Fitting a nanobody to a mixed surface on an AAA family ATPase

This site, on an AAA family ATPase from Enterobacterales, mixes leucines and phenylalanines with charged and polar groups across helices, strands and loops. A nanobody must cover the greasy patches without stripping water from polar groups it cannot pair with. Nothing here was tested at the bench, so all structures and binding effects are computed predictions.

Target sequence: YAGVGKTTQFRAVMTAVNMLPESERPRVVGLGPTHRAVGEMRSAGVDAQTLASFLHDTQLLQRSGETPNFSNTLFLLDESSMVGNTDMARAYALI

Starting nanobody: DVQLVESGGGLVQPGGSLRLSCAASESLFNFNPMAWYRQGPGEQRELVAVITIVGITAYADSVKGRFTISRDNAKNMVYLLMSNLRPEDTAVYYCNRLYGGPWGQGTQVTVSS

In silico complex, binder last:
């Protein structure tokens, strides 16, 4: 079932989030296993990057001595091929 | 070629606000975490705020709750909204990718005591 209508589903999520009052509206972050999956999320208006890239960037922030702020953040995970891998475990530990 | 242009600095009273802007070249901006740094008189340049391509932020303790970093990925722009400014915020402010160089000229922020 993966891939059928995903872009429409991502757009629907963004529409619903943007209907919330600004004070209640989370930042939406898309995480996907491949650059193709990320491209689909971006075409739907989701700020997205690969999981590996997200972990790398977060590590760079942590090395700066500053703590990343994940509060009020909705993560959209394209987990179709990501379940059970080490990168997913590291992501869950961080957020 | 110019890769970074900071603007929006000026003279402001304590408690005031300023919004800094940074226009960055696409090659410097693309997919990189972007940051604001500052260098006060006689001081080393210090990290102030960071924002990732997906909008995750981090702030130095000295500015938390007063400064807000944002970015516009379509325009290759980074912003720093500074509120409740204090004399110790007086510095030249620089934008760059996190751990980047070379540096632009920066923009001077002066908070009168």
């Amino acid at each position: 079932y993966a891939g059928v209508g995903k872009t429409t589903q991502f757009r629907a999520v963004m529409t619903a989030v943007n209907m919330l009052p600004e004070s209640e509206r989370p930042r939406v972050v898309g995480l996907g296993p491949t650059h193709r999956a990320v491209g689909e999320m971006r075409s739907a208006g989701v700020d997205a990057q690969t999981l590996a890239s997200f972990l790398h960037d977060t590590q760079l922030l942590q090395r700066s001595g500053e703590t990343p702020n994940f509060s009020n953040t909705l993560f959209l995970l394209d987990e179709s091929s990501m379940v059970g891998n080490t990168d997913m475990a590291r992501a869950y530990a961080l957020i | 070629d110019v890769q970074l242009v900071e603007s929006g600095g000026g003279l402001v009273q304590p408690g005031g606000s300023l919004r800094l802007s940074c226009a960055a070249s696409e090659s410097l901006f693309n997919f990189n975490p972007m940051a604001w740094y500052r260098q006060g008189p006689g001081e080393q340049r210090e990290l102030v705020a960071v924002i990732t391509i997906v909008g995750i932020t981090a702030y130095a303790d000295s500015v938390k709750g007063r400064f807000t970093i944002s970015r516009d990925n379509a325009k290759n722009m980074v912003y720093l909204l500074m509120s409740n400014l204090r004399p110790e915020d007086t510095a030249v402010y620089y934008c760059n990718r996190l751990y980047g160089g070379p540096w632009g000229q920066g923009t001077q922020v002066t908070v009168s005591s």

Numbering is sequential along each chain. Each round alters the parent sequence, the best design so far, and is compared with it.

Round 1 combines p.Phe31Lys and p.Pro33Lys in CDR1. The binder's Phe31 grazes target Arg42 and Asp57, while its Pro33 rests against Asp57. The modelled interaction gets much weaker. No reliable binding arrangement emerges, and the two lysines cannot be judged separately.

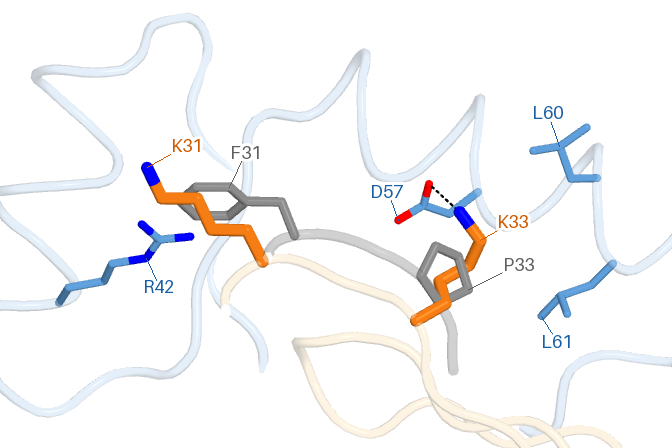
Substitutions p.Phe31Lys and p.Pro33Lys near target Arg42 and Asp57, with old side chains gray, new ones orange and target residues blue. Throughout, dashed lines are the polar contacts of just the one model drawn; the text counts only contacts that most of the models share.

Round 2 makes p.Val54Pro in CDR2, where valine nestles among target Val29, Asp47, Ala48 and Gln49. The modelled interaction weakens sharply, leaving the nanobody's placement uncertain. Proline restricts the backbone and removes an amide hydrogen, which may distort this closely fitted loop.

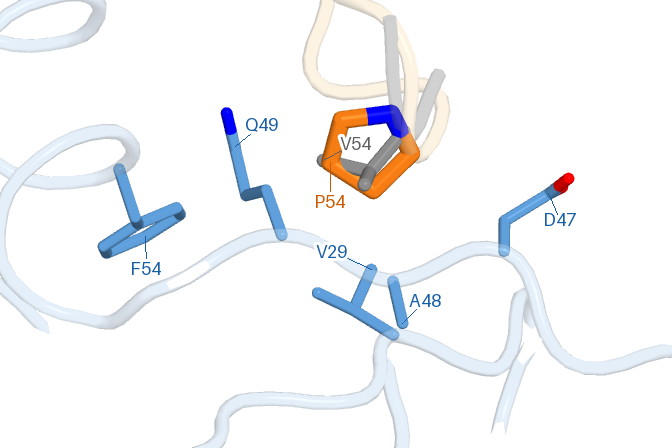
Substitution p.Val54Pro, overlaid on the parent's pose, with target Val29, Asp47, Ala48 and Gln49.

Round 3 pairs p.Thr57Ile with p.Tyr59Ser in CDR2. The binder's Thr57 forms a backbone-to-backbone hydrogen bond with target Asn69, and its Tyr59 just brushes target Glu66. A far weaker modelled interaction results, with no dependable pose. Isoleucine could in principle keep a backbone bond, so the contacts offer no explanation.

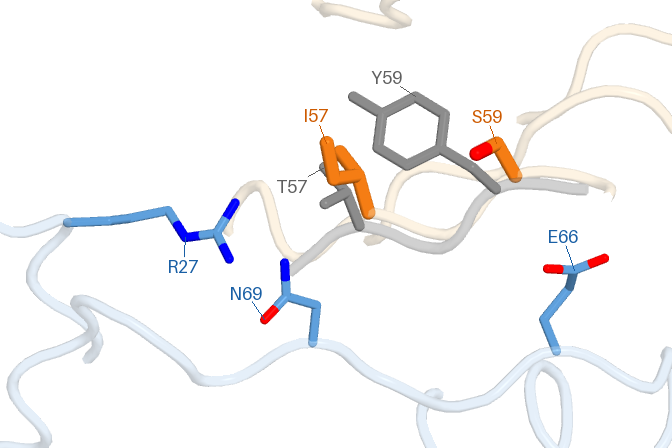
Substitutions p.Thr57Ile and p.Tyr59Ser with target Arg27, Glu66 and Asn69.

Round 4 tries p.Ala58Phe in CDR2 and p.Tyr99Asn in CDR3. The alanine touches target Leu61 and Glu66; the tyrosine lies against target Leu60 and Ser64 and hydrogen-bonds to their backbone. The modelled interaction becomes much weaker, and no convincing complex forms. Crowding at the first position or lost contact at the second could be responsible.

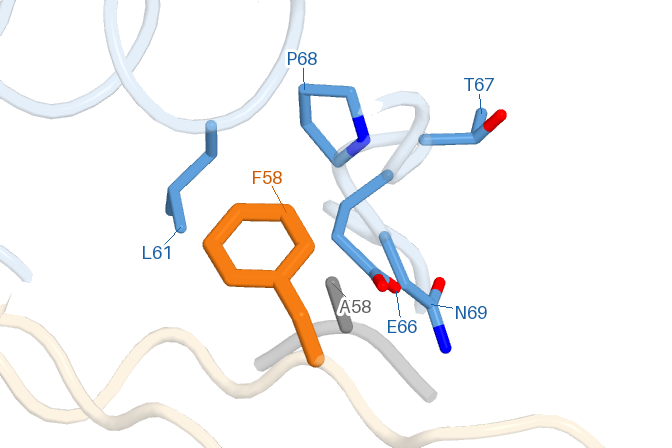
Substitution p.Ala58Phe beside target Leu61 and Glu66.

Round 5 introduces p.Ile56Trp, replacing a CDR2 side chain that leans on target Phe70. The modelled interaction is greatly weakened. There is no trustworthy pose to inspect, but the rigid indole is probably too big for the space.

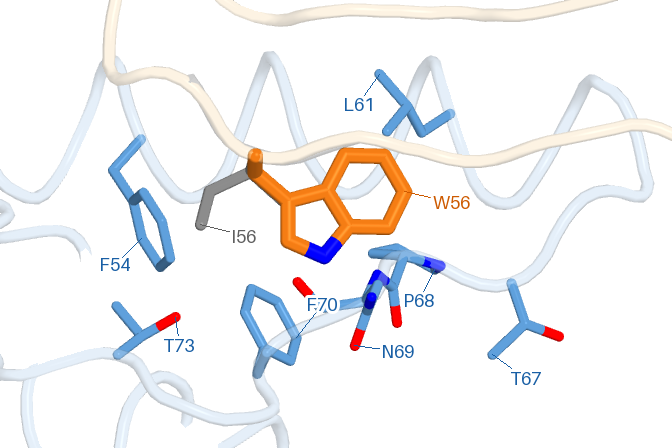
Substitution p.Ile56Trp, overlaid on the parent's pose, with target Phe54, Pro68 and Phe70.

Round 6 joins p.Val50Leu and p.Val54Asn in CDR2. The binder's Val50 meets target Leu61, and its Val54 sits between target Val29 and residues 47 to 49. Together they make the modelled interaction far weaker, without a settled pose. Burying a polar amide may be costly, though the longer leucine could also contribute.

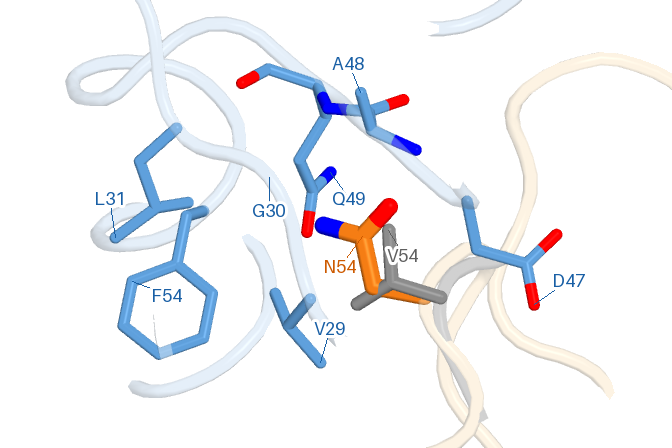
Substitution p.Val54Asn, overlaid on the parent's pose, with target Val29, Ala48 and Gln49.

Round 7 tests p.Ala58Pro, at the alanine touching target Leu61 and Glu66. The modelled interaction weakens markedly, and the binder finds no clear position. Proline may disturb the neighbouring backbone, which bonds to target Asn69.

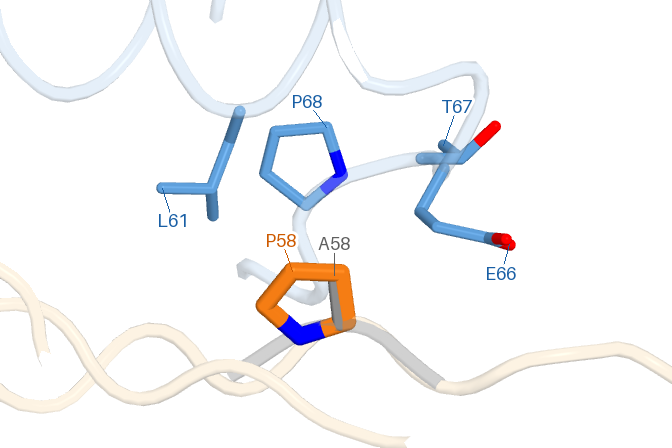
Substitution p.Ala58Pro with target Leu61, Glu66, Thr67 and Pro68.

Round 8 brings p.Leu98Tyr and p.Tyr99Lys into CDR3. The leucine contacts target Leu60 and Leu61, and the outgoing tyrosine contacts and hydrogen-bonds to target Leu60 and Ser64. The modelled interaction gets stronger, so this variant becomes the parent sequence. The binder's Tyr98 keeps both leucine contacts, reaches target Ser64 and Glu66, and hydrogen-bonds to Glu66, while its Lys99 hydrogen-bonds to Ser64. Elsewhere, binder Leu47, Val54 and Ile56 gain contacts with target Glu66, Phe54 and Pro68, respectively. That glutamate leaves binder Ala58 and no longer lies near the like charge of binder Asp61. The pair plausibly suits a nonpolar helix face with a polar rim, but the credit is shared.

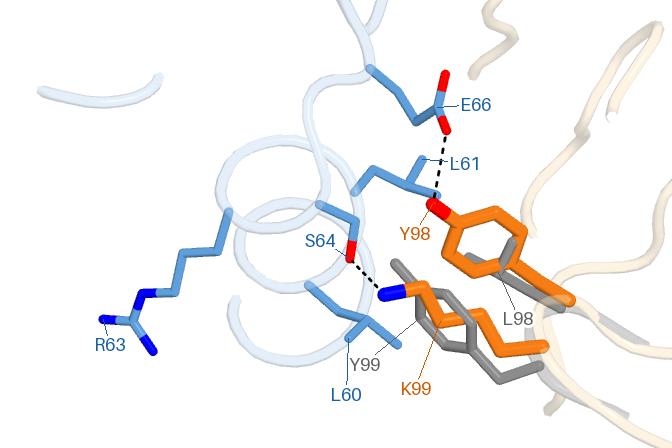
Substitutions p.Leu98Tyr and p.Tyr99Lys with target Leu60, Leu61, Ser64 and Glu66.

Round 9 makes p.Pro33Arg, at the proline resting on target Asp57. The modelled interaction ends up much weaker. Arginine nevertheless forms a salt bridge with Asp57 and touches target Leu60 and Leu61. Binder Phe29 also gains target Arg42, while binder Leu47 loses target Glu66. These contacts hardly explain so large a decline; perhaps the salt bridge cannot repay the cost of removing water from a charge beside leucines.

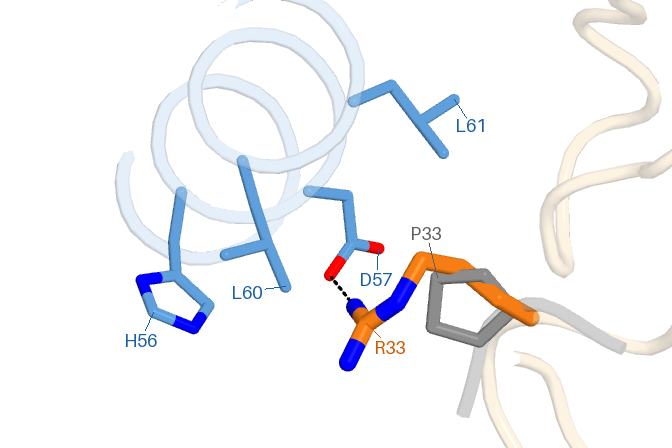
Substitution p.Pro33Arg with target Asp57, Leu60 and Leu61.

Round 10 applies p.Val54Lys to a valine now touching target Phe54 as well as Val29, Asp47, Ala48 and Gln49. The result is a much weaker modelled interaction with no credible pose. Despite the nearby aspartate, this pocket seems to suit a compact nonpolar group, consistent with the proline and asparagine variants.

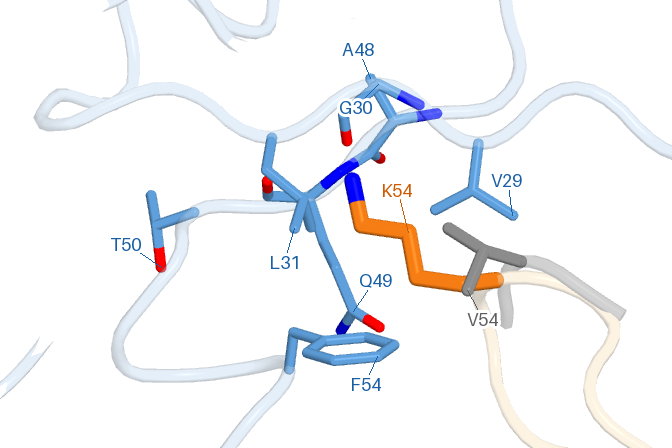
Substitution p.Val54Lys, overlaid on the parent's pose, with target Val29, Gln49 and Phe54.

Round 11 couples p.Thr57Gln with p.Tyr98Trp. The threonine bonds through its backbone to target Asn69; the tyrosine spans target Leu60, Leu61 and Ser64 and bonds to Glu66. The modelled interaction gets considerably weaker. Binder Gln57 preserves the backbone bond, but Trp98 retains only the leucine contacts, and binder Pro33 leaves target Asp57. Losing the hydroxyl is a plausible cause, although glutamine's effect is not isolated.

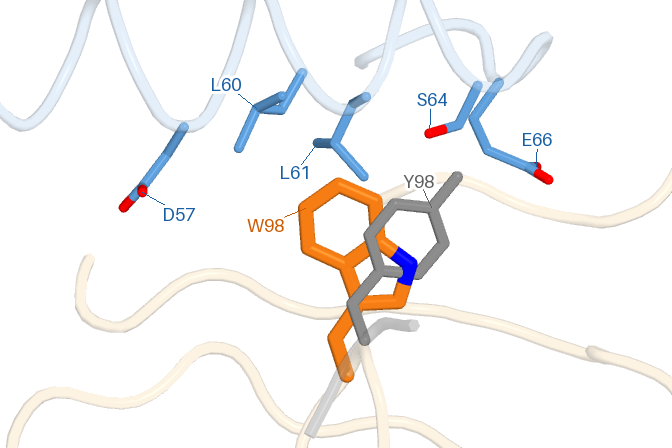
Substitution p.Tyr98Trp with target Leu60, Leu61, Ser64 and Glu66.

Round 12 combines p.Pro33Arg with p.Ile56Tyr. The proline touches target Asp57, and the isoleucine touches target Pro68 and Phe70. The modelled interaction is far weaker, with no well-defined complex. The arginine is already unfavorable alone, so tyrosine's role stays uncertain, though it may crowd the site as tryptophan seems to.

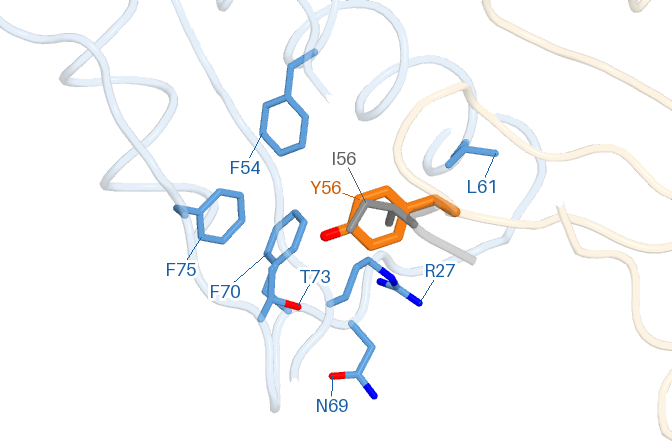
Substitution p.Ile56Tyr among target Phe54, Leu61 and Phe70.

Round 13 makes p.Tyr98Ile alone, replacing the ring that covers target Leu60, Leu61 and Ser64 and bonds to Glu66. This weakens the modelled interaction. Isoleucine keeps the first three contacts but loses Glu66. Binder Lys99 trades its bond to target Ser64 for contact with Leu60, and binder Val54 leaves target Phe54. New contacts from binder Thr52 to target Leu61 and binder Ala58 to target Glu66 evidently do not compensate. Tyrosine's reach and hydroxyl therefore appear to matter in their own right.

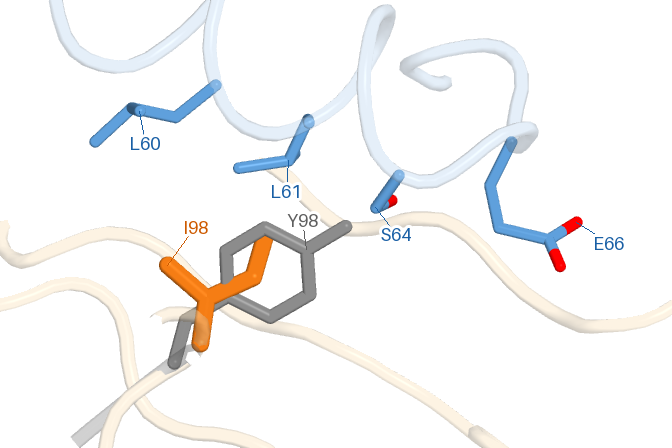
Substitution p.Tyr98Ile with target Leu60, Leu61, Ser64 and Glu66.

Round 14 tries p.Pro33Leu, again at the proline against target Asp57. The modelled interaction strengthens, and leucine is carried into the new parent sequence. It still touches Asp57, but binder Asn32 now hydrogen-bonds to target Ser53 and Asp57, and binder Phe29 meets target Arg42. Binder Tyr98 loses packing against target Glu66 while keeping the hydrogen bond. Replacing proline may let CDR1 settle against the target, without the charge that arginine or lysine brings.

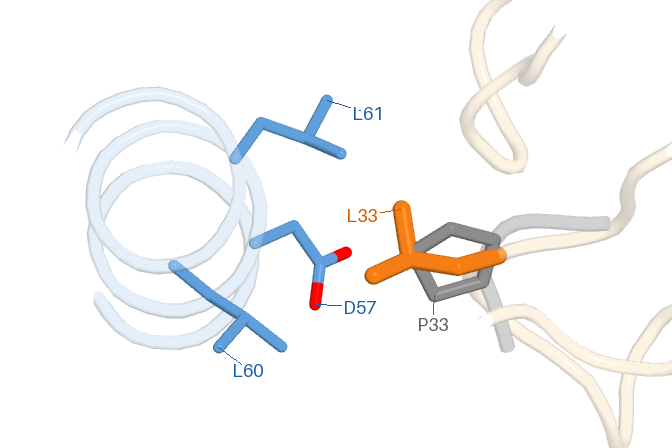
Substitution p.Pro33Leu with target Asp57, Leu60 and Leu61.

Round 15 pairs p.Val50Pro with p.Ile56Leu. The valine contacts target Leu61, and the isoleucine contacts target Pro68 and Phe70. The modelled interaction weakens steeply. Binder Pro50 still meets Leu61, while Leu56 keeps Phe70 and swaps Pro68 for target Phe54. Binder Ala58 gains target Glu66, but binder Asn32 loses its bond to target Ser53 and its packing on Asp57, and binder Tyr98 leaves Leu61. Losses in other loops suggest a shifted fit, which either substitution could cause.

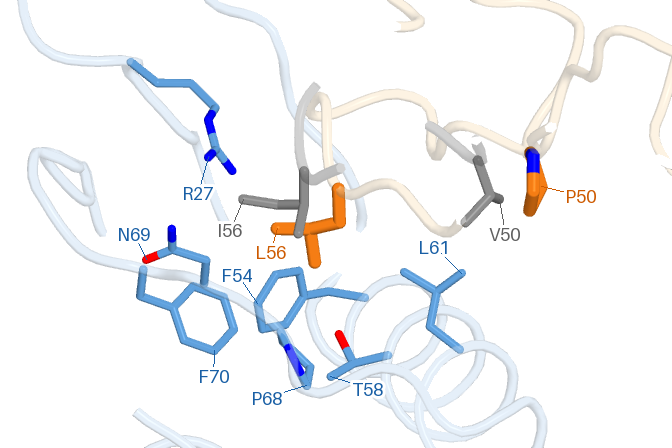
Substitutions p.Val50Pro and p.Ile56Leu with target Phe54, Leu61, Pro68 and Phe70.

Round 16 introduces p.Tyr98Leu and p.Lys99Asp. The tyrosine covers target Leu60 and Leu61 and bonds to Glu66; the lysine bonds to target Ser64. The modelled interaction gets weaker. Binder Leu98 touches only Ser64, and Asp99 holds no lasting contact. Binder Ala58 gains target Leu61 and Glu66, but the contacts that binder Leu47, Val54 and Ile56 acquired in round 8 disappear. Losing both hydrogen bonds probably matters, and aspartate may also repel Glu66.

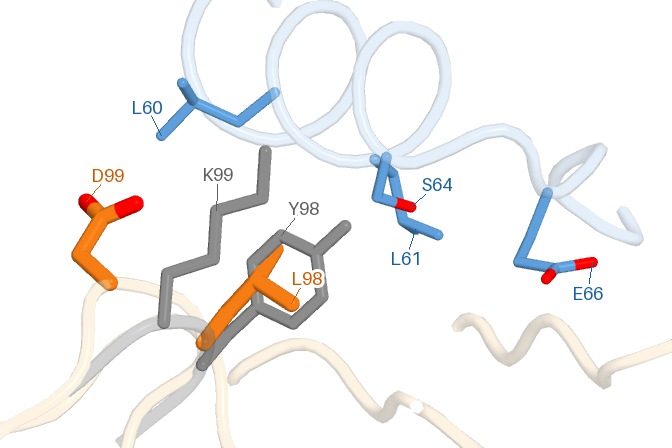
Substitutions p.Tyr98Leu and p.Lys99Asp with target Leu60, Leu61, Ser64 and Glu66.

The best design overall comes from round 14 and carries p.Pro33Leu, p.Leu98Tyr and p.Tyr99Lys. Its modelled interaction is much stronger than the starting design's, and its interface is predicted with confidence.

Final nanobody: DVQLVESGGGLVQPGGSLRLSCAASESLFNFNLMAWYRQGPGEQRELVAVITIVGITAYADSVKGRFTISRDNAKNMVYLLMSNLRPEDTAVYYCNRYKGGPWGQGTQVTVSS

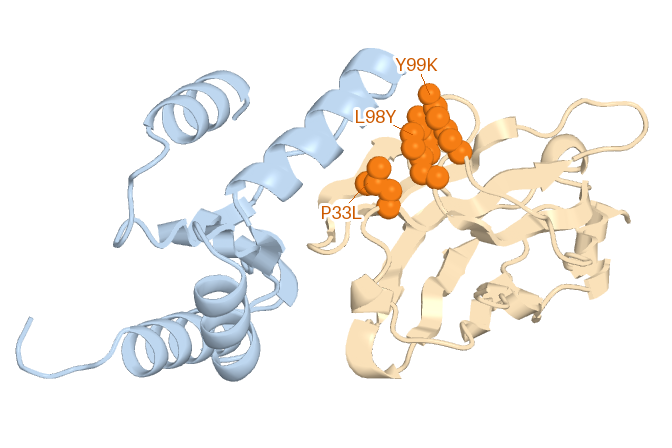
The final complex, with the target pale blue, the binder pale orange and side chains that differ from the start as orange spheres.

Against this target, the predictions favor compact nonpolar side chains in CDR2: binder Val54 in the pocket by target Val29 and Phe54, Ile56 against target Pro68 and Phe70, and Val50 on target Leu61. Binder Gly55 and Thr57 add backbone hydrogen bonds to target Arg27 and Asn69. In CDR3, the favored pair is Tyr98, covering target Leu60 and Leu61 while bonding to Glu66, and Lys99, bonding to target Ser64. In CDR1, the predictions prefer uncharged Leu33, with Asn32 supplying hydrogen bonds to target Ser53 and Asp57.

They argue against positive charge at binder positions 33 and 54, proline at 54 or 58, tryptophan at 56, and giving up the tyrosine at 98. A nearby acid on the target is not, in these models, reason enough to add a basic side chain.